The target is human SET domain-containing protein 9 (SETD9). Its site combines helical surfaces with neighbouring loops, and the binder is a nanobody.

Target sequence: MPGRLLRGLWQRWRRYKYRFVPWIALNLSHNPRTLRYVPEESKDKVISDEDVLGTLLKVFQALFLNDFNKQSEILSMLPESVKSKYQDLLAVEHQGVKLLENRHQQQSTFKPEEILYKTLGFSVAQATSSLISAGKGVFVTKGLVPKGAVVSMYPGTVYQKYEPIFFQSIGNPFIFRCLDGVLIDGNDKGISKVVYRSCNGRDRLGPLKMSDSTWLTSEIHNPLAVGQYVNNCSNDRAANVCYQEFDVPAVFPIELKQYLPNIAYSYDKQSPLRCVVLVALRDINQGEELFSNYYTIVS

Starting nanobody: QVQLQESGGGLVQPGGSLRLSCAASGFTFSYQSMNWVRQAPEKGLEWVSAENSEGGDTHYKDSVKGRFTVSRDNAKNTLYLQMNSLKPEDAAQYYCAKYHLDSEPFDYRGQGTQVTVSS

Computed backbone of the complex, before any changes:
Amino acid sequence: MPGRLLRGLWQRWRRYKYRFVPWIALNLSHNPRTLRYVPEESKDKVISDEDVLGTLLKVFQALFLNDFNKQSEILSMLPESVKSKYQDLLAVEHQGVKLLENRHQQQSTFKPEEILYKTLGFSVAQATSSLISAGKGVFVTKGLVPKGAVVSMYPGTVYQKYEPIFFQSIGNPFIFRCLDGVLIDGNDKGISKVVYRSCNGRDRLGPLKMSDSTWLTSEIHNPLAVGQYVNNCSNDRAANVCYQEFDVPAVFPIELKQYLPNIAYSYDKQSPLRCVVLVALRDINQGEELFSNYYTIVS
Amino acid sequence: QVQLQESGGGLVQPGGSLRLSCAASGFTFSYQSMNWVRQAPEKGLEWVSAENSEGGDTHYKDSVKGRFTVSRDNAKNTLYLQMNSLKPEDAAQYYCAKYHLDSEPFDYRGQGTQVTVSS
Repeated sequence: MPGRLLRGLWQRWRRYKYRFVPWIALNLSHNPRTLRYVPEESKDKVISDEDVLGTLLKVFQALFLNDFNKQSEILSMLPESVKSKYQDLLAVEHQGVKLLENRHQQQSTFKPEEILYKTLGFSVAQATSSLISAGKGVFVTKGLVPKGAVVSMYPGTVYQKYEPIFFQSIGNPFIFRCLDGVLIDGNDKGISKVVYRSCNGRDRLGPLKMSDSTWLTSEIHNPLAVGQYVNNCSNDRAANVCYQEFDVPAVFPIELKQYLPNIAYSYDKQSPLRCVVLVALRDINQGEELFSNYYTIVS
Repeated sequence: QVQLQESGGGLVQPGGSLRLSCAASGFTFSYQSMNWVRQAPEKGLEWVSAENSEGGDTHYKDSVKGRFTVSRDNAKNTLYLQMNSLKPEDAAQYYCAKYHLDSEPFDYRGQGTQVTVSS
């Protein structure tokens, strides 16, 4: 039955041809095959970059301080200007170690999701989606998410517009396409996982990581890094978050880079690291699942 | 199979110098962040220095900064540690190491080379 096989391959090619052609070739046309929803007042941004940066720094700083005893060893590797920011905390840390030994309790470190709640007033986590056959989703597990809040981050390896993304793109529903053609591969399995870890190992400076790789594991250190599991909205499930692109500024604190769930495929100091955050379109109550208005044309 | 072989250790007087080498094989050396670690008797492993793969960003433990210099030759798959102004507290078994991708504990290290500083 050669005709049946040929027809099947033709239908597969016609429906999924952009899955078998490298994204670099498709980006040359400037005809994006993805749709995203943005409020009409802002083409791709609901809140300012300063608000995004301020939120990320607040959360990452809280995560860093939560595990400060382990971080103090890393601080010895950093410039004096960075170490001076923590001099008072280093003095308290010495006294705090004494107090913890006297109290006989070693439960001073909180789980990352508890730090998120203490910092932003809400927490999110992945769980089985309320949509049948959707697999995983992301839920507000505690607190209330106010309109305009940064709720999550889209993790993954970042490819510039003309960089190759070959076999990683085949059958990969976790590819996020930025408005300018930058791609983020948020797949936590297979080749995508290995590529991310390889890039992280490339950039690592001894014990100091330049990105977060724990989003690839069952024990996530950055609780915001679950955005690849936010499902698309539907007729019955209106979007309550949108995607917003953010370039990491050059002055980003080096000791906090370990919580960024993104890493550039090619190290090129000429381009800033692209991140994508998810921003609440309305107040989101405890127990609600997150749904985005982003639509990838790969299925 | 990843292989790392350290050499260049020996006995020196305080204030002396040594140059350690680490020959690497079984992986793409130029794509890996490489490290020097050391272990003194009755002590755990201590990280000493690193050089990442992006053309030589280098970092050092404070106690060796200004005295030790890490470098690499990607054409020879070799990592170096130039140790100057050696002190008795620098005496240790020195290892070169890499992570397996980005794993936290060092997955690969060689047999080491002994550095002894006589008083």

Numbering is sequential along each chain, with no antibody scheme. The site spans target residues Val194 to Ser213, along with Ser76 to Lys83, Ile254, Tyr267 and Lys269. Nothing here is measured in a lab: all structures and outcomes are computed. Each step mutates the best design so far, the incumbent, and is compared with it.

## Step 1: E54Y

Binder Glu54, in CDR2, has no steady contact with the target. Does the E54Y variant show enhanced affinity?

No, predicted affinity is comparable, and the starting design stays. Tyr54 rests against target Tyr267, while binder Ser33 and Ser53 pick up contacts with target Arg202. These additions bring no evident gain.

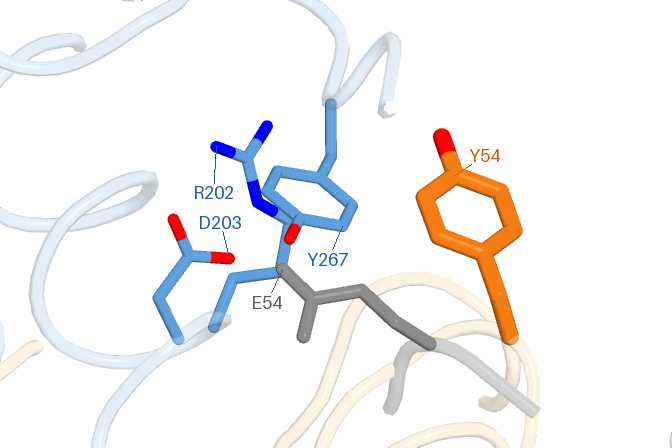
E54Y near target Arg202, Asp203 and Tyr267, with the old side chain gray, the new one orange and target residues blue. Throughout, dashed lines are the polar contacts of just the one model drawn; some don't hold up in repeat predictions, and the text doesn't count them.

## Step 2: Q32Y

Binder Gln32, in CDR1, also lacks a steady partner. Is Q32Y likely to strengthen binding?

Yes, the predicted gain is large, and Q32Y is carried forward. Tyr32 lies against target Arg202. Binder Ser33 trades its hydrogen bond to the backbone of target Arg204 for bonds to the backbones of Arg202 and Asp203. An aromatic ring offers arginine a broad face to lean on, which may also settle the adjoining CDR1 backbone.

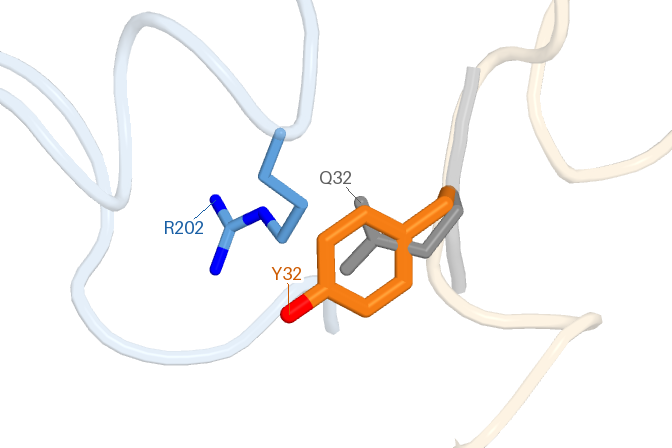
Q32Y beside target Arg202, with the old binder laid onto the new pose.

## Step 3: H59T

Binder His59, in CDR2, hydrogen-bonds to the backbone of target Met77. How does H59T change affinity?

It probably lowers it, so the incumbent stands. Thr59 touches target Met77 and Leu205, but binder Tyr32 and Ser33 lose their contacts with target Arg202. Threonine may be too small to cover this hydrophobic patch without shifting the binder.

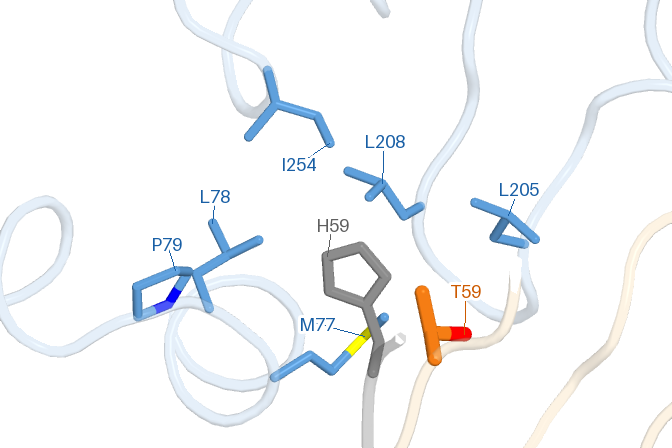
H59T among target Met77, Leu78, Leu205 and Ile254.

## Step 4: E54S

In the incumbent, binder Glu54 now lies against target Tyr267 and Lys269 and forms a salt bridge with the lysine. Does E54S reduce the binder's hold?

Yes, the predicted hold is greatly reduced, and Glu54 stays. The variant cannot be placed reliably, so its contacts are unknown. Tyrosine was tolerated here before Q32Y, which suggests that serine's short reach may matter as well as the lost charge.

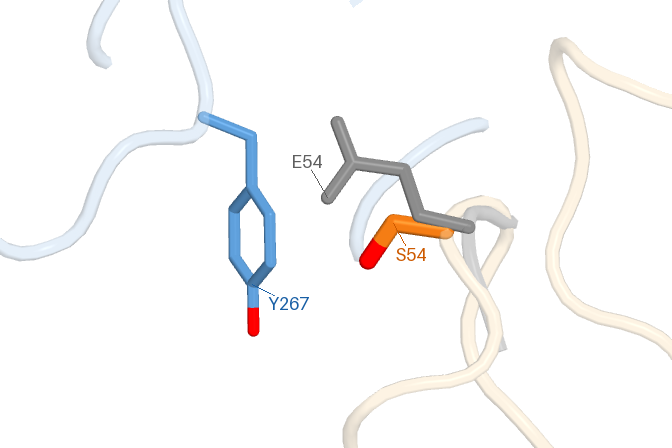
E54S near target Tyr267, with the old binder superimposed on the new pose.

## Step 5: D102Y

Binder Asp102, in CDR3, forms a salt bridge with target Arg197 and hydrogen bonds with Asn200 and Ser213, while its backbone bonds to Arg197 and Arg204. Is there any binding benefit from D102Y?

None. It is a severe predicted liability and is dropped. No trustworthy pose emerges, but a bulky, neutral ring probably cannot replace a compact carboxylate in this polar network.

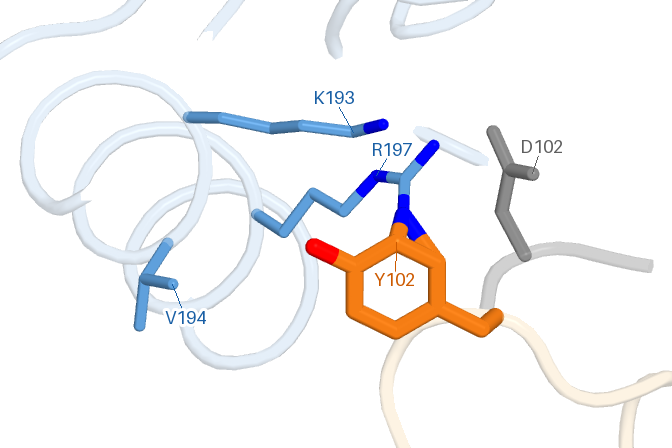
D102Y near target Lys193, Val194 and Arg197, with the old binder laid onto the new pose.

## Step 6: H59F

Binder His59 still makes its hydrogen bond to the backbone of target Met77. Does the H59F variant show enhanced affinity over the incumbent?

Yes, predicted affinity is enhanced, and H59F joins Q32Y. Phe59 nestles among target Met77, Leu78, Leu205 and Ile254. Both phenylalanine and threonine give up the hydrogen bond, so the likely difference is that a large nonpolar ring fills this greasy patch better.

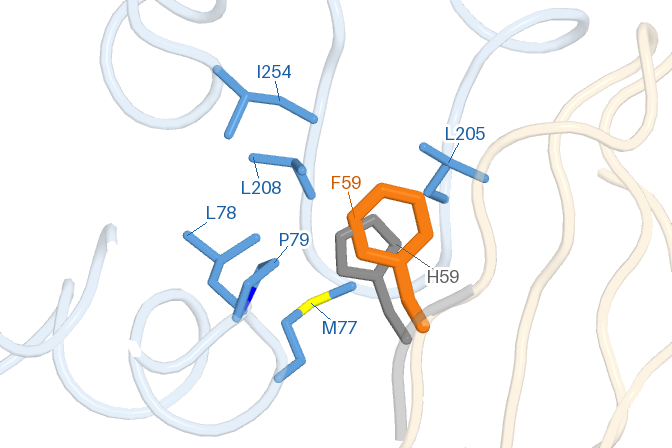
H59F among target Met77, Leu78, Leu205 and Ile254.

## Step 7: Y31F, N52V and S53M

Binder Tyr31, in CDR1, rests on target Tyr267. In CDR2, Asn52 grazes target Leu205 and Ser53 grazes Tyr267. Are Y31F, N52V and S53M together likely to strengthen binding?

No, they probably weaken it, and none is kept. All three new residues touch target Tyr267, with Val52 also on Leu205 and Met53 on Lys269. However, binder Ser33 loses its hydrogen bond to target Asp203, and binder Glu54 its packing against Lys269. The contacts do not reveal which mutation is responsible.

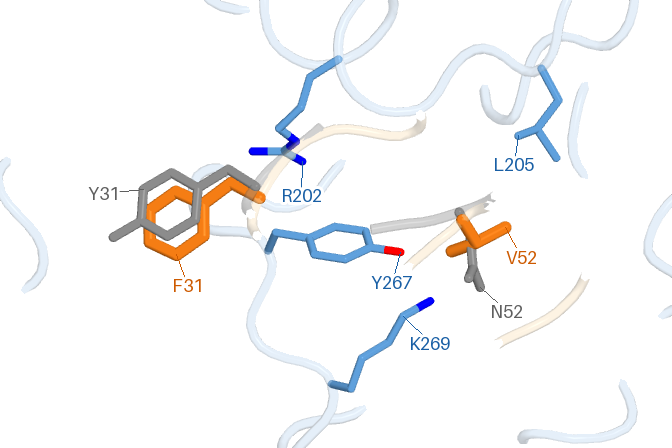
Y31F and N52V with target Arg202, Leu205, Tyr267 and Lys269.

## Step 8: Y99W and L101Y

In CDR3, binder Tyr99 lies against target Gly201, Arg204 and Gly206, hydrogen-bonding to Arg204 and the Gly206 backbone. Binder Leu101 rests on target Arg197 and Ser198. How do Y99W and L101Y change affinity?

They probably lower it slightly, and the incumbent remains. Trp99 keeps the packing without the hydrogen bonds, and Tyr101 extends to target Val194. Binder Asp102 loses its salt bridge to target Arg197. The larger rings may disturb the loop, though neither can be blamed alone.

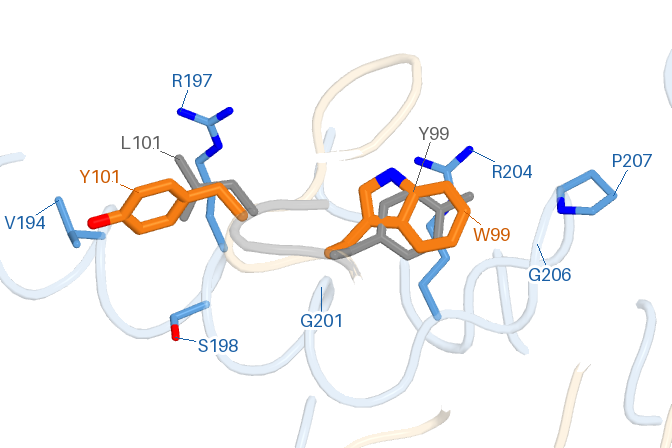
Y99W and L101Y with target Val194, Arg197, Gly201, Arg204 and Gly206.

## Step 9: E51T and N52V

Binder Glu51 and Asn52, in CDR2, only brush target Leu205. Do E51T and N52V loosen the binder's hold?

No, the modelled hold is about the same, and neither is adopted. Val52 sits more fully against Leu205, while Thr51 remains marginal. Binder Ser33 and Glu54 lose the same contacts as in step 7, so those losses alone probably do not explain that earlier decline.

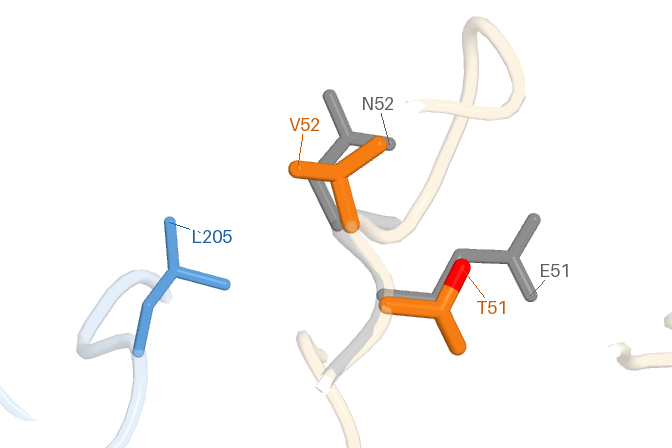
E51T and N52V beside target Leu205.

## Step 10: E51I and L101F

Binder Glu51 hardly reaches target Leu205, while binder Leu101 lies on target Arg197 and Ser198. Is there any binding benefit from E51I with L101F?

Neither benefit nor harm is predicted, so the incumbent stays. Ile51 remains peripheral, and Phe101 adds contact with target Val194. Small losses, including binder Phe59's contact with target Leu78, may offset this.

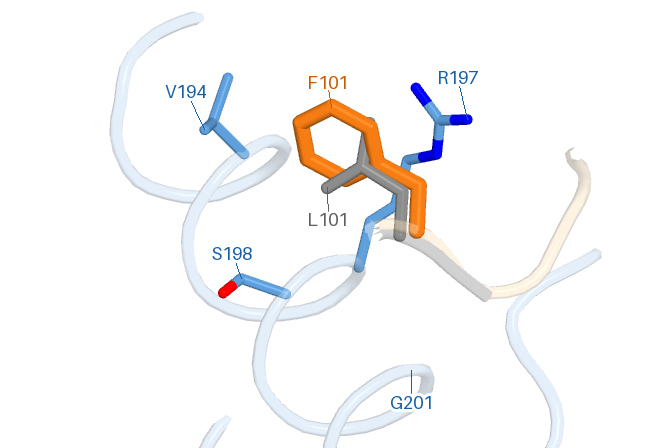
L101F with target Val194, Arg197, Ser198 and Gly201.

## Step 11: L101W

Binder Leu101 meets the target helix at Arg197 and Ser198. Does the L101W variant show enhanced affinity?

No, computed affinity is comparable, and leucine is retained. Trp101 keeps target Arg197 and exchanges Ser198 for Val194. As with phenylalanine, extra bulk seems to offer little on this helical surface.

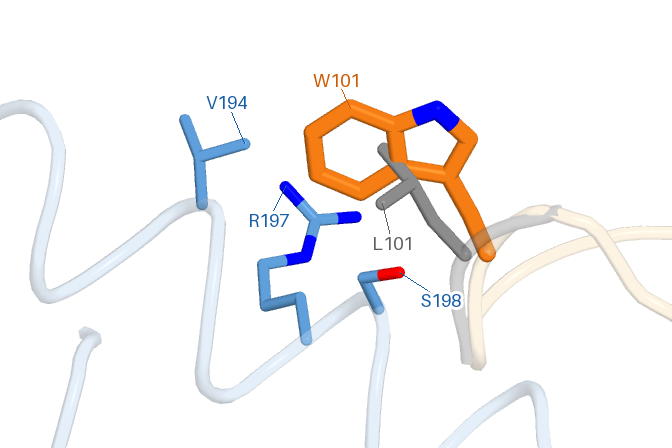
L101W with target Val194, Arg197 and Ser198.

## Step 12: S33A, N52T and H100T

Binder Ser33, in CDR1, hydrogen-bonds to the backbones of target Arg202 and Asp203 and touches Asp203 and Leu205. Binder Asn52 skims target Leu205, and His100, in CDR3, skims target Ser198. Are S33A, N52T and H100T likely to strengthen binding?

Yes, likely, though only slightly, and all three enter the incumbent. Ala33 keeps the backbone bond to target Arg202 and still touches Asp203 without bonding to it. Thr52 settles against target Leu205, while Thr100 stays at the fringe. Closer packing at position 52 may help, but valine did likewise without a gain, and no mutation is tested alone.

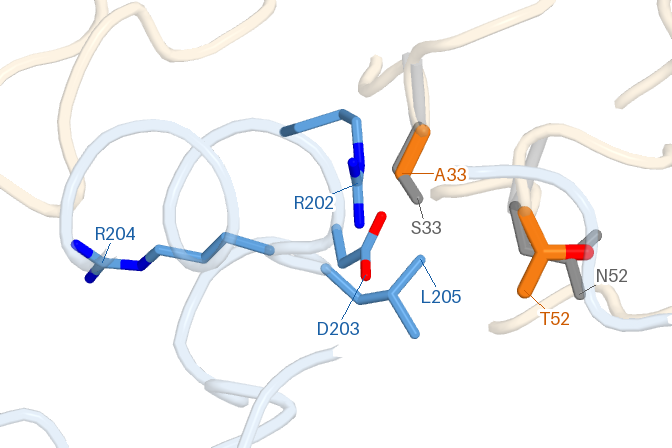
S33A and N52T with target Arg202, Asp203, Arg204 and Leu205.

## Step 13: Y32I, Y99E and L101D

Binder Tyr32 covers target Arg202, binder Tyr99 meets Gly201 and Arg204, and binder Leu101 meets Arg197 and Ser198. How do Y32I, Y99E and L101D change affinity?

They probably lower it sharply, and the set is discarded. Ile32 touches target Pro2 instead of Arg202, and Asp101 keeps only Arg197. Glu99 gains a salt bridge to target Arg204, but binder Glu104 loses its own. Extra acids apparently cannot make up for the lost rings and nonpolar surface, although the individual effects are unresolved.

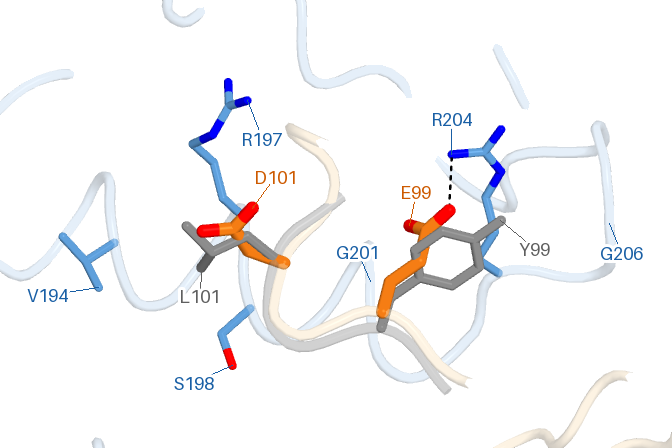
Y99E and L101D with target Arg197, Ser198, Gly201 and Arg204.

## Step 14: Y99T

Binder Tyr99 lies across target Gly201 and Arg204. Does Y99T reduce the binder's hold?

Yes, the predicted hold is reduced, and tyrosine stays. Thr99 touches the same residues and adds a backbone hydrogen bond to target Arg202. Farther away, binder Asp62 loses its salt bridge to target Lys83. The smaller side chain may let the binder tilt at the expense of its framework contacts.

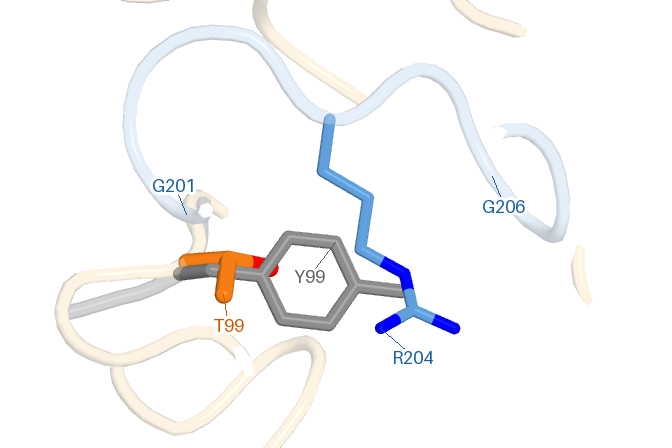
Y99T with target Gly201, Arg204 and Gly206.

## The resulting design

The best design overall comes from step 12 and carries Q32Y, S33A, N52T, H59F and H100T. It is predicted to bind far better than the start, with a confidently modelled interface.

Final nanobody: QVQLQESGGGLVQPGGSLRLSCAASGFTFSYYAMNWVRQAPEKGLEWVSAETSEGGDTFYKDSVKGRFTVSRDNAKNTLYLQMNSLKPEDAAQYYCAKYTLDSEPFDYRGQGTQVTVSS

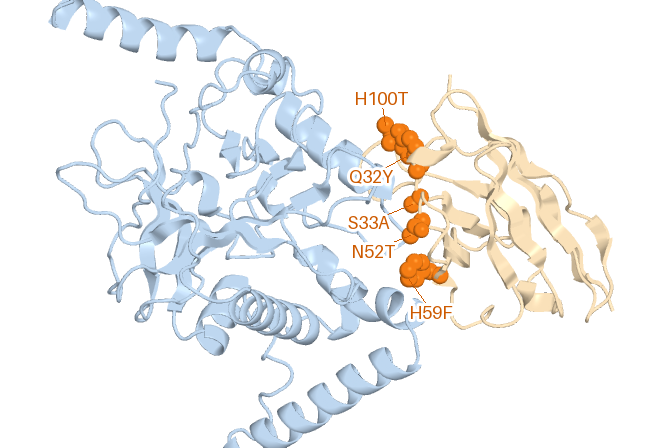
The whole final complex, with SETD9 pale blue, the binder pale orange and side chains that differ from the start as orange spheres.

## What SETD9 wants from a binder

The predictions favor aromatic rings at particular binder positions: Tyr32 against target Arg202, Phe59 on the hydrophobic patch of Met77, Leu205 and Ile254, and Tyr99 over Gly201 and Arg204. They also favor a compact acid at binder position 102, engaging target Arg197, Asn200 and Ser213. Binder Trp47 adds packing, and binder Asp62 and Glu104 form salt bridges with target Lys83 and Arg204 respectively, though no step varies them.

Binder Ala33, Thr52 and Thr100 are slightly favored as a group. Position 51 appears tolerant, and leucine suffices at 101. The predictions argue against serine at 54, threonine at 59 or 99, tyrosine at 102, and stripping several packing side chains while adding acids, even at a site so rich in arginine.